User: The target is a four-helix bundle copper-binding protein from Bacteroidota.

Its sequence: MVNEKYKSCIDACNACIVSCKSCQKMCTQMDAKKMARCIQLCKECVSICRASSQLMTLDSESATAICKECAIICTKCAEECNKHDMADCKKCATACLKTAMLCNEM

My starting minibinder, 94 residues long: NKKKSIKKLENNINFLEKMIKLFVKNYKKGLKVAVEQLKKWAKKKKFKPYILKLVKLIEKFIKEPSSKKADKKFLKELKKAVKEFKKELKKEAQ

The two are predicted to dock like this:
């Protein structure tokens, strides 16, 4: 049973993983060299969101600490993805914004 | 308890202002996420009038045509509204 205080943040992290994977794939197909920073930040965002979601699901005493790092990485990802007009990048940027805000509340 | 809750709200508002600035020039429609979060805070927060003022500013900005003049006006109004909100938070924390 998931602690209810984490439910919104877990849902946001899981949605962010999906959006960042889609954005990463599109950026790689377009121009991996030009989009290198976006690709790197999307990979980092997937990793931290996955770890954050898992620790929150376990009701870990470390959940708050990892959410602070998640908010930082998602902020960087949102800023980078928002520079690009592709739909997948805009979806990723808004998902990262939501996740960063929710993780910052934790 | 009261001071801790006010400090957390102040931190949340500071973080929100930072995030809003990221979207002003690029995809301001994404600020609908910030509006949703502010409305959530307003339901559970003592400072509802200050929160709703921020909501109105952002909603108006999203609907306006994009321009450098509109962006500068919004950022100035946002900064002023956030400053007034923080001033009230400090008064309540005393």
């Amino acid at each position: 049973m998931v602690n209810e205080k984490y439910k919104s943040c877990i849902d946001a992290c899981n949605a962010c993983i999906v959006s960042c994977k889609s954005c990463q794939k599109m950026c790689t197909q377009m121009d991996a060299k030009k989009m290198a920073r976006c690709i790197q930040l999307c990979k980092e965002c997937v990793s931290i969101c996955r770890a954050s979601s898992q620790l929150m699901t376990l009701d870990s005493e470390s959940a708050t600490a990892i959410c602070k790092e998640c908010a930082i990485i998602c902020t960087k990802c949102a800023e980078e993805c928002n520079k690009h007009d592709m739909a997948d990048c805009k979806k990723c940027a808004t998902a990262c914004l939501k996740t960063a805000m929710l993780c910052n509340e934790m | 308890n009261k001071k801790k809750s006010i400090k957390k709200l102040e931190n949340n508002i500071n973080f929100l202002e930072k995030m809003i600035k990221l979207f002003v020039k690029n995809y301001k429609k994404g600020l609908k996420v910030a509006v949703e979060q502010l409305k959530k805070w307003a339901k559970k927060k003592k400072f509802k009038p200050y929160i709703l003022k921020l909501v109105k500013l952002i909603e108006k900005f999203i609907k306006e045509p994009s321009s450098k003049k509109a962006d500068k006006k919004f950022l100035k109004e946002l900064k002023k509204a956030v400053k007034e909100f923080k001033k009230e938070l400090k008064k309540e924390a005393q």

Where does it sit?

Reply: On a mostly helical surface, where the binder's first two helices cover the target's nonpolar L97, A100 and M101 and reach its polar N82, N104 and E105. Every structure and binding outcome here comes from prediction, not measurement.

User: If I introduce Y27->D into the binder, does binding go down?

Reply: Yes, predicted binding drops sharply. Y27, in the loop after helix 1, rests against target K90 and T94. A short, charged aspartate may replace that ring poorly, but the candidate has no reliable placement to inspect.

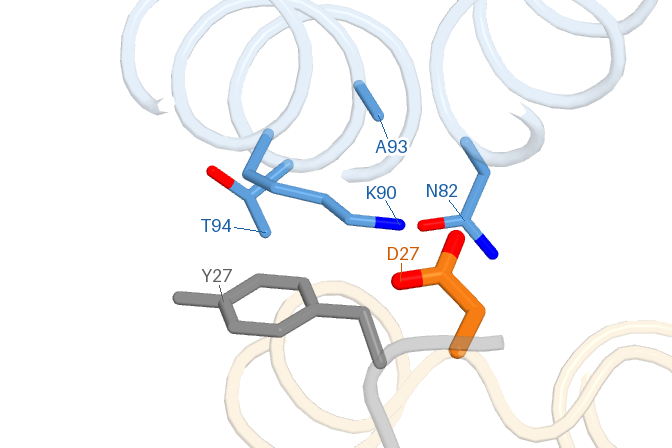
Y27->D overlaid on the earlier pose near target K90 and T94, with the old side chain gray, the new one orange and target residues blue. These views use one predicted model apiece and draw its polar contacts as dashes; the text counts only contacts that most of the models share.

User: Tell me what Y27->L does to affinity.

Reply: It lowers predicted affinity. Leucine meets target A93 instead of K90 and T94, and binder N26 loses its hold on target N82. Hydrophobicity alone seems insufficient in this loop, and the starting design remains the current lead.

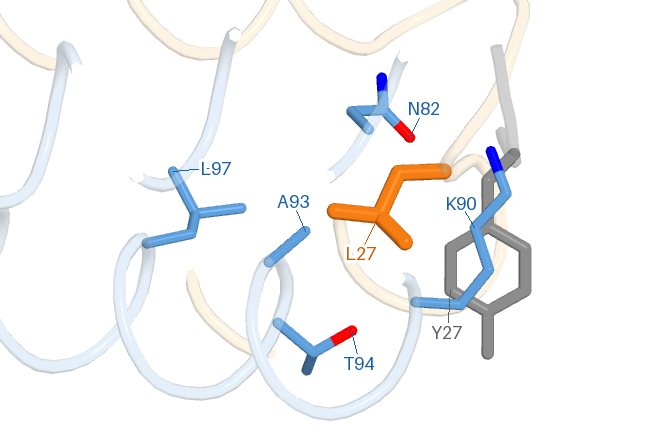
Y27->L beside target N82, K90, A93 and T94.

User: What happens when the binder carries L16->N, K18->R and A34->D?

Reply: Predicted binding deteriorates badly, leaving no dependable pose. Binder L16 lies against target M101, while K18 grazes target T75 and A34 grazes M101. Polar groups around that methionine may be costly, though no mutation can be blamed individually.

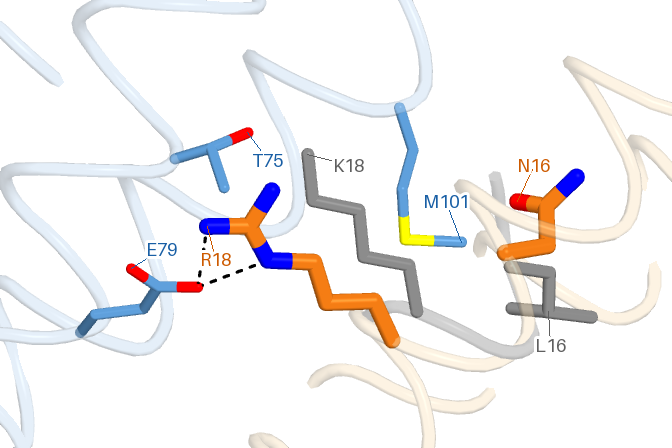
K18->R and L16->N near target T75, E79 and M101.

User: Does the M19->Q variant lose affinity?

Reply: No, it gains predicted affinity and becomes the current lead. On helix 1, glutamine keeps methionine's packing against target T75 and L97 and adds a hydrogen bond to T75. Its similar reach and polar tip probably suit a spot between a hydroxyl and a hydrocarbon.

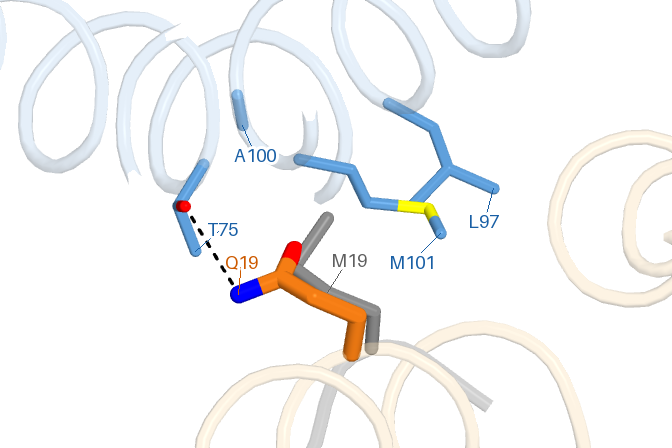
M19->Q beside target T75 and L97.

User: If I add K40->R, does binding go down?

Reply: No, modelled binding rises greatly, so R40 is kept. Lysine at this helix 2 position has no lasting partner, whereas arginine forms a salt bridge with target E105. Its broad guanidinium group may reach the carboxylate more easily.

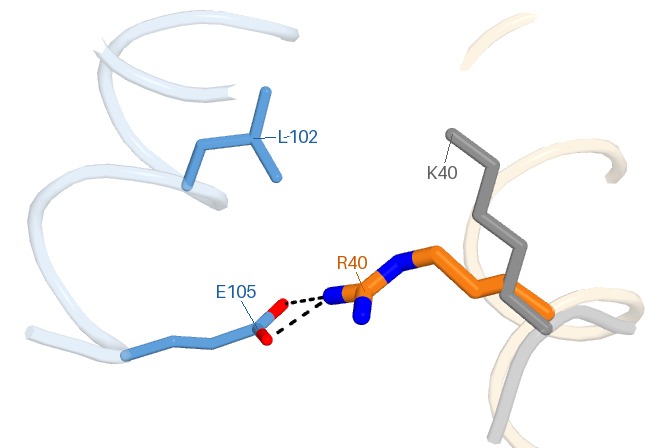
K40->R near target L102 and E105.

User: Tell me what Y27->N, K29->E and K73->E do together.

Reply: They raise expected affinity, and all are carried forward. N27 hydrogen-bonds to target N82 and the K90 backbone. Binder N26 gains hydrogen bonds to target D85 and the N82 backbone, while binder F23 picks up target T94. Positions 29 and 73, on helices 2 and 4, make no steady contact before or after. The loop's polar network is a plausible cause, but this candidate doesn't isolate it.

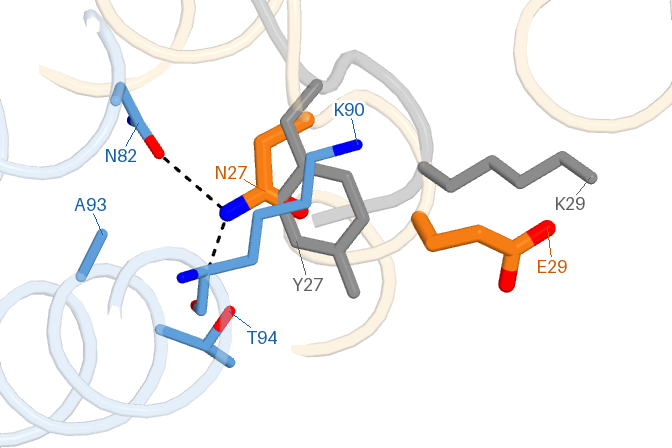
Y27->N and K29->E with target N82, K90 and T94.

User: What happens to binding with Q37->M?

Reply: It is predicted to weaken. On helix 2, methionine keeps contact with target M101 and adds L102, but other contacts disappear, including binder N26 with target D85 and binder W41's packing against target E105. Those losses may outweigh the extra nonpolar contact.

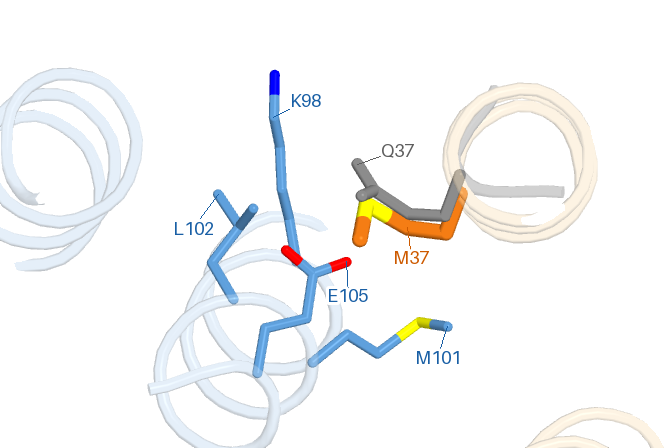
Q37->M beside target M101, L102 and E105.

User: Does the K2->R variant lose affinity?

Reply: No, computed affinity is roughly preserved. At the start of helix 1, neither side chain engages the target steadily. The current lead keeps K2.

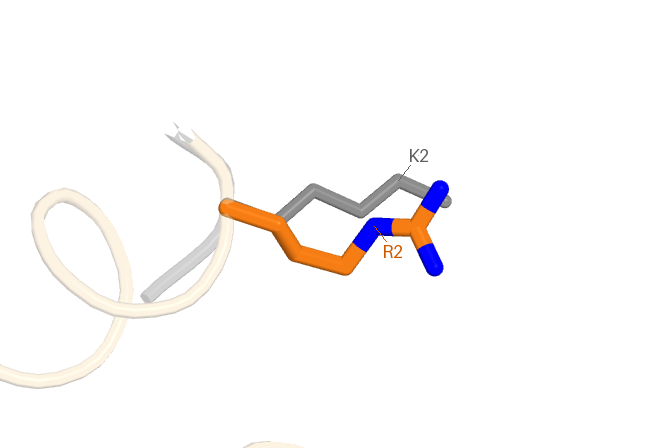
K2->R, with no target residue close enough to draw.

User: If I introduce L22->K, G30->A and Y50->E, does binding go down?

Reply: Yes, predicted binding falls steeply. K22 adds a salt bridge to target E79, which leucine only leaned on; position 30 still skims the target and 50 stays unengaged. Further along helix 1, however, binder N12 loses its hydrogen bond to target N104, and binder F15 leaves target A100 and N104. The new charge pair apparently cannot compensate for the combined changes.

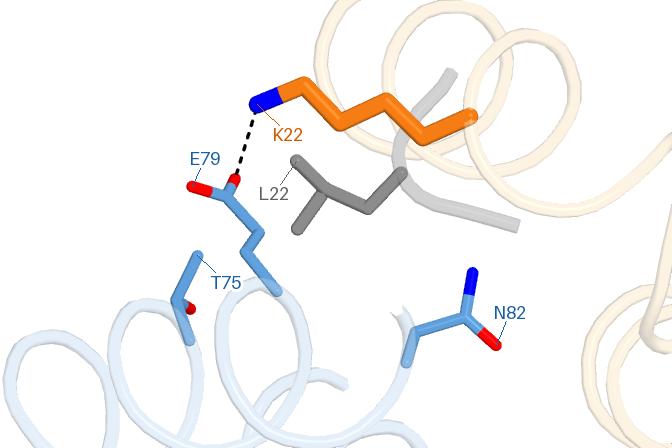
L22->K near target T75, E79 and N82.

User: Tell me what A34->I does to affinity.

Reply: It lowers modelled affinity. On helix 2, isoleucine presses against target L97, which alanine only brushed. Binder F15 shifts from target A100 and M101 to T75 and L97, and binder K8 loses its bond to the target's E105 backbone. The added bulk may nudge helix 1 out of position.

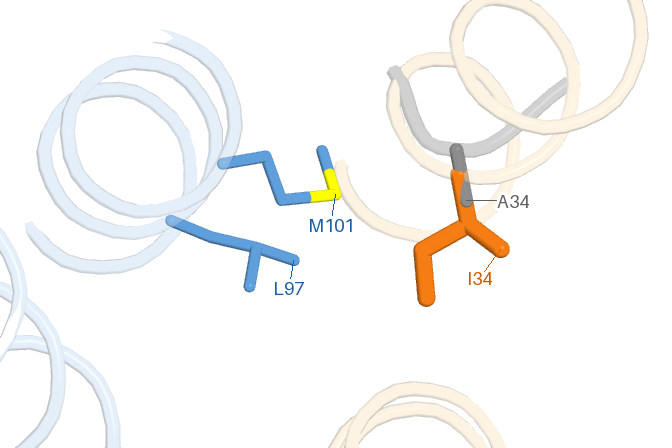
A34->I beside target L97 and M101.

User: What happens when the binder carries K8->F, L16->F and L22->A?

Reply: Expected binding deteriorates greatly. Among these helix 1 mutations, F8 gives up lysine's hydrogen bond and packing with target E105. F16 still meets target M101, and A22 still meets target E79 and N82, but binder N26 loses target D85. The lost bonds may matter, though the mutations' effects can't be separated.

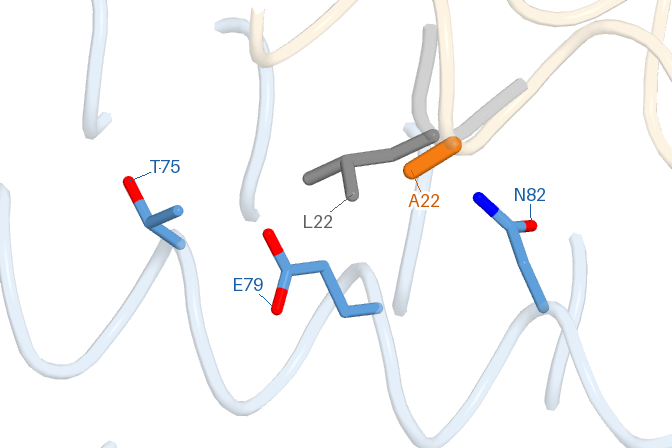
L22->A near target T75, E79 and N82.

User: Does the V24->A variant lose affinity?

Reply: Yes, predicted affinity falls, although neither residue at this helix 1 position steadily touches the target. Binder F15 again leaves target A100 and M101, and binder K8 loses its hydrogen bond to target E105. Valine may support the binder's own shape, but its contacts offer no direct explanation.

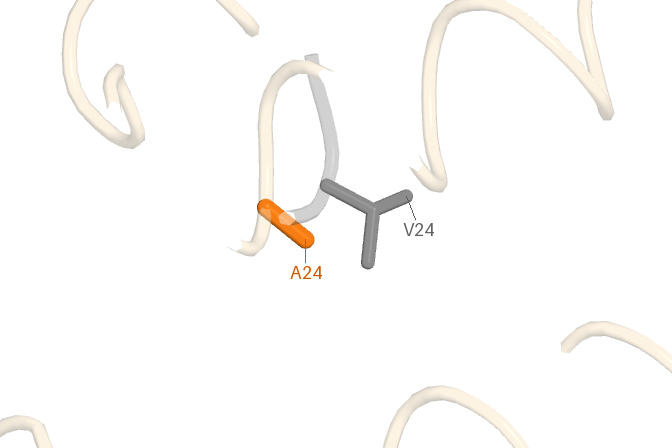
V24->A, with no target residue near enough to show.

User: If I introduce K8->S, F15->H and V33->I, does binding go down?

Reply: Yes, computed binding drops sharply. S8 no longer holds target E105, H15 trades target A100, M101 and N104 for T75, and binder N12 loses its bond to N104. On helix 2, I33 keeps valine's partners. That suggests trouble on helix 1, without proving I33 harmless.

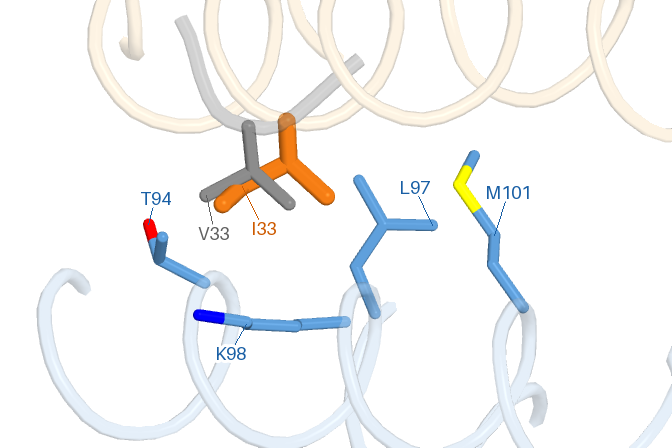
V33->I beside target T94, L97 and K98.

User: Tell me what G30->A does alone.

Reply: It leaves predicted affinity about unchanged, and G30 stays. The added methyl on helix 2 meets target T94, while binder F23 loses that contact and binder N27 stops packing against target N82, perhaps an even trade. Alone, then, it doesn't reproduce the loss seen alongside L22->K and Y50->E.

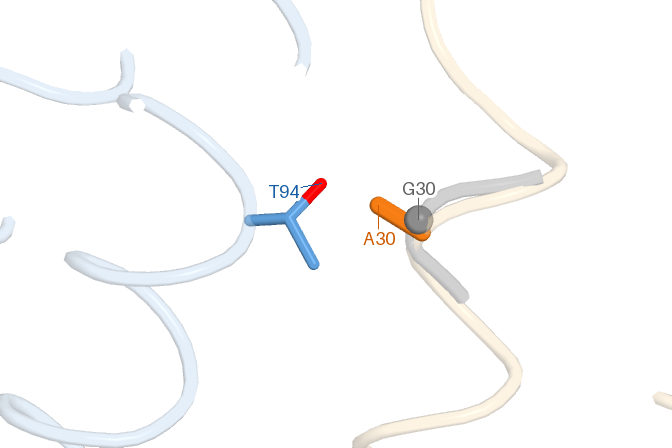
G30->A next to target T94.

User: What happens with K8->Q, F15->K and L22->I?

Reply: Binding is predicted to be far weaker. Q8 bonds to the target backbone at N104 instead of E105, K15 retains only target N104, and I22 keeps leucine's contacts. Binder N12 again loses its hydrogen bond. A charged lysine probably covers target A100 and M101 less well than an aromatic ring, though the other mutations may contribute.

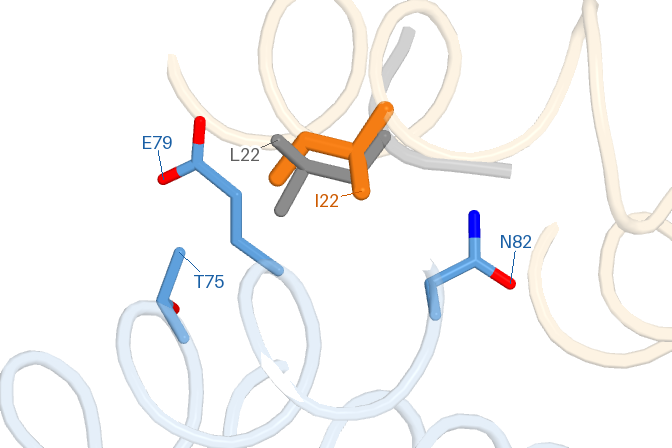
L22->I near target T75, E79 and N82.

User: Does the R40->K variant lose affinity?

Reply: No, modelled affinity is about preserved, even though the salt bridge to target E105 disappears. The contacts don't explain why reversing a large gain costs so little. The binder has since changed at positions 27, 29 and 73, so arginine's value may depend on context. The current lead keeps R40.

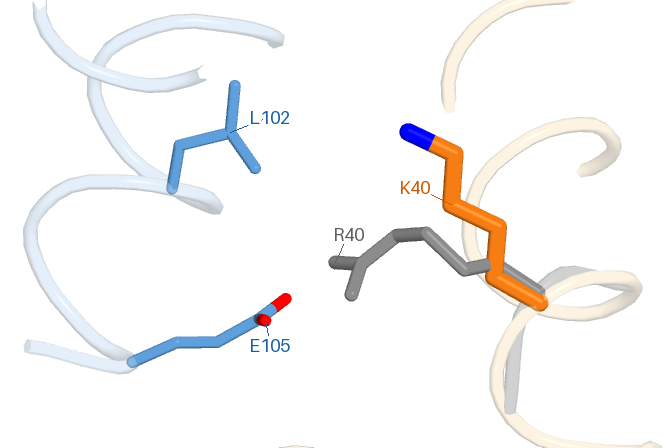
R40->K near target L102 and E105.

User: Which design comes out best overall?

Reply: The one carrying M19->Q, Y27->N, K29->E, K40->R and K73->E. It is predicted to bind far better than the start, with a confidently modelled interface.

Its sequence: NKKKSIKKLENNINFLEKQIKLFVKNNKEGLKVAVEQLKRWAKKKKFKPYILKLVKLIEKFIKEPSSKKADKEFLKELKKAVKEFKKELKKEAQ

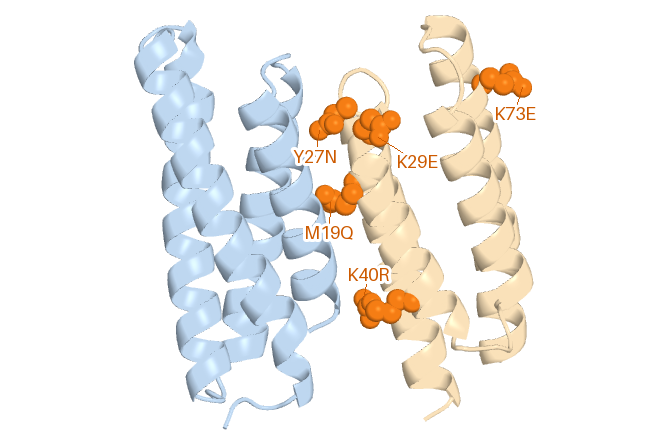
The whole final complex, with the target pale blue, the binder pale orange and side chains that differ from the start as orange spheres.

User: So what does this target want from a binder?

Reply: The predictions favor a nonpolar center with well-matched polar edges. Binder F15 and L16 cover the patch around target M101, while binder F23 and V33 cover target T94 and L97. Binder L22 rests on target E79, and glutamine does better than methionine at binder positions 19 and 37, with Q19 offering both packing and a hydrogen bond to target T75.

At one edge, the favored loop has neutral amides, N26 and N27, bonding around target N82, D85 and K90. At the other, binder N12 bonds to target N104, and binder K8, R40 and W41 offer hydrogen-bond donors or positive charge to target E105, although arginine's advantage is not consistent.

The predictions disfavor aspartate or leucine at binder position 27, isoleucine at 34, alanine at 24, and the tested combinations that replace K8, F15 or L16. They also warn against judging a mutation by its new contact alone: several weaker candidates gain one while dislodging F15 or breaking hydrogen bonds elsewhere.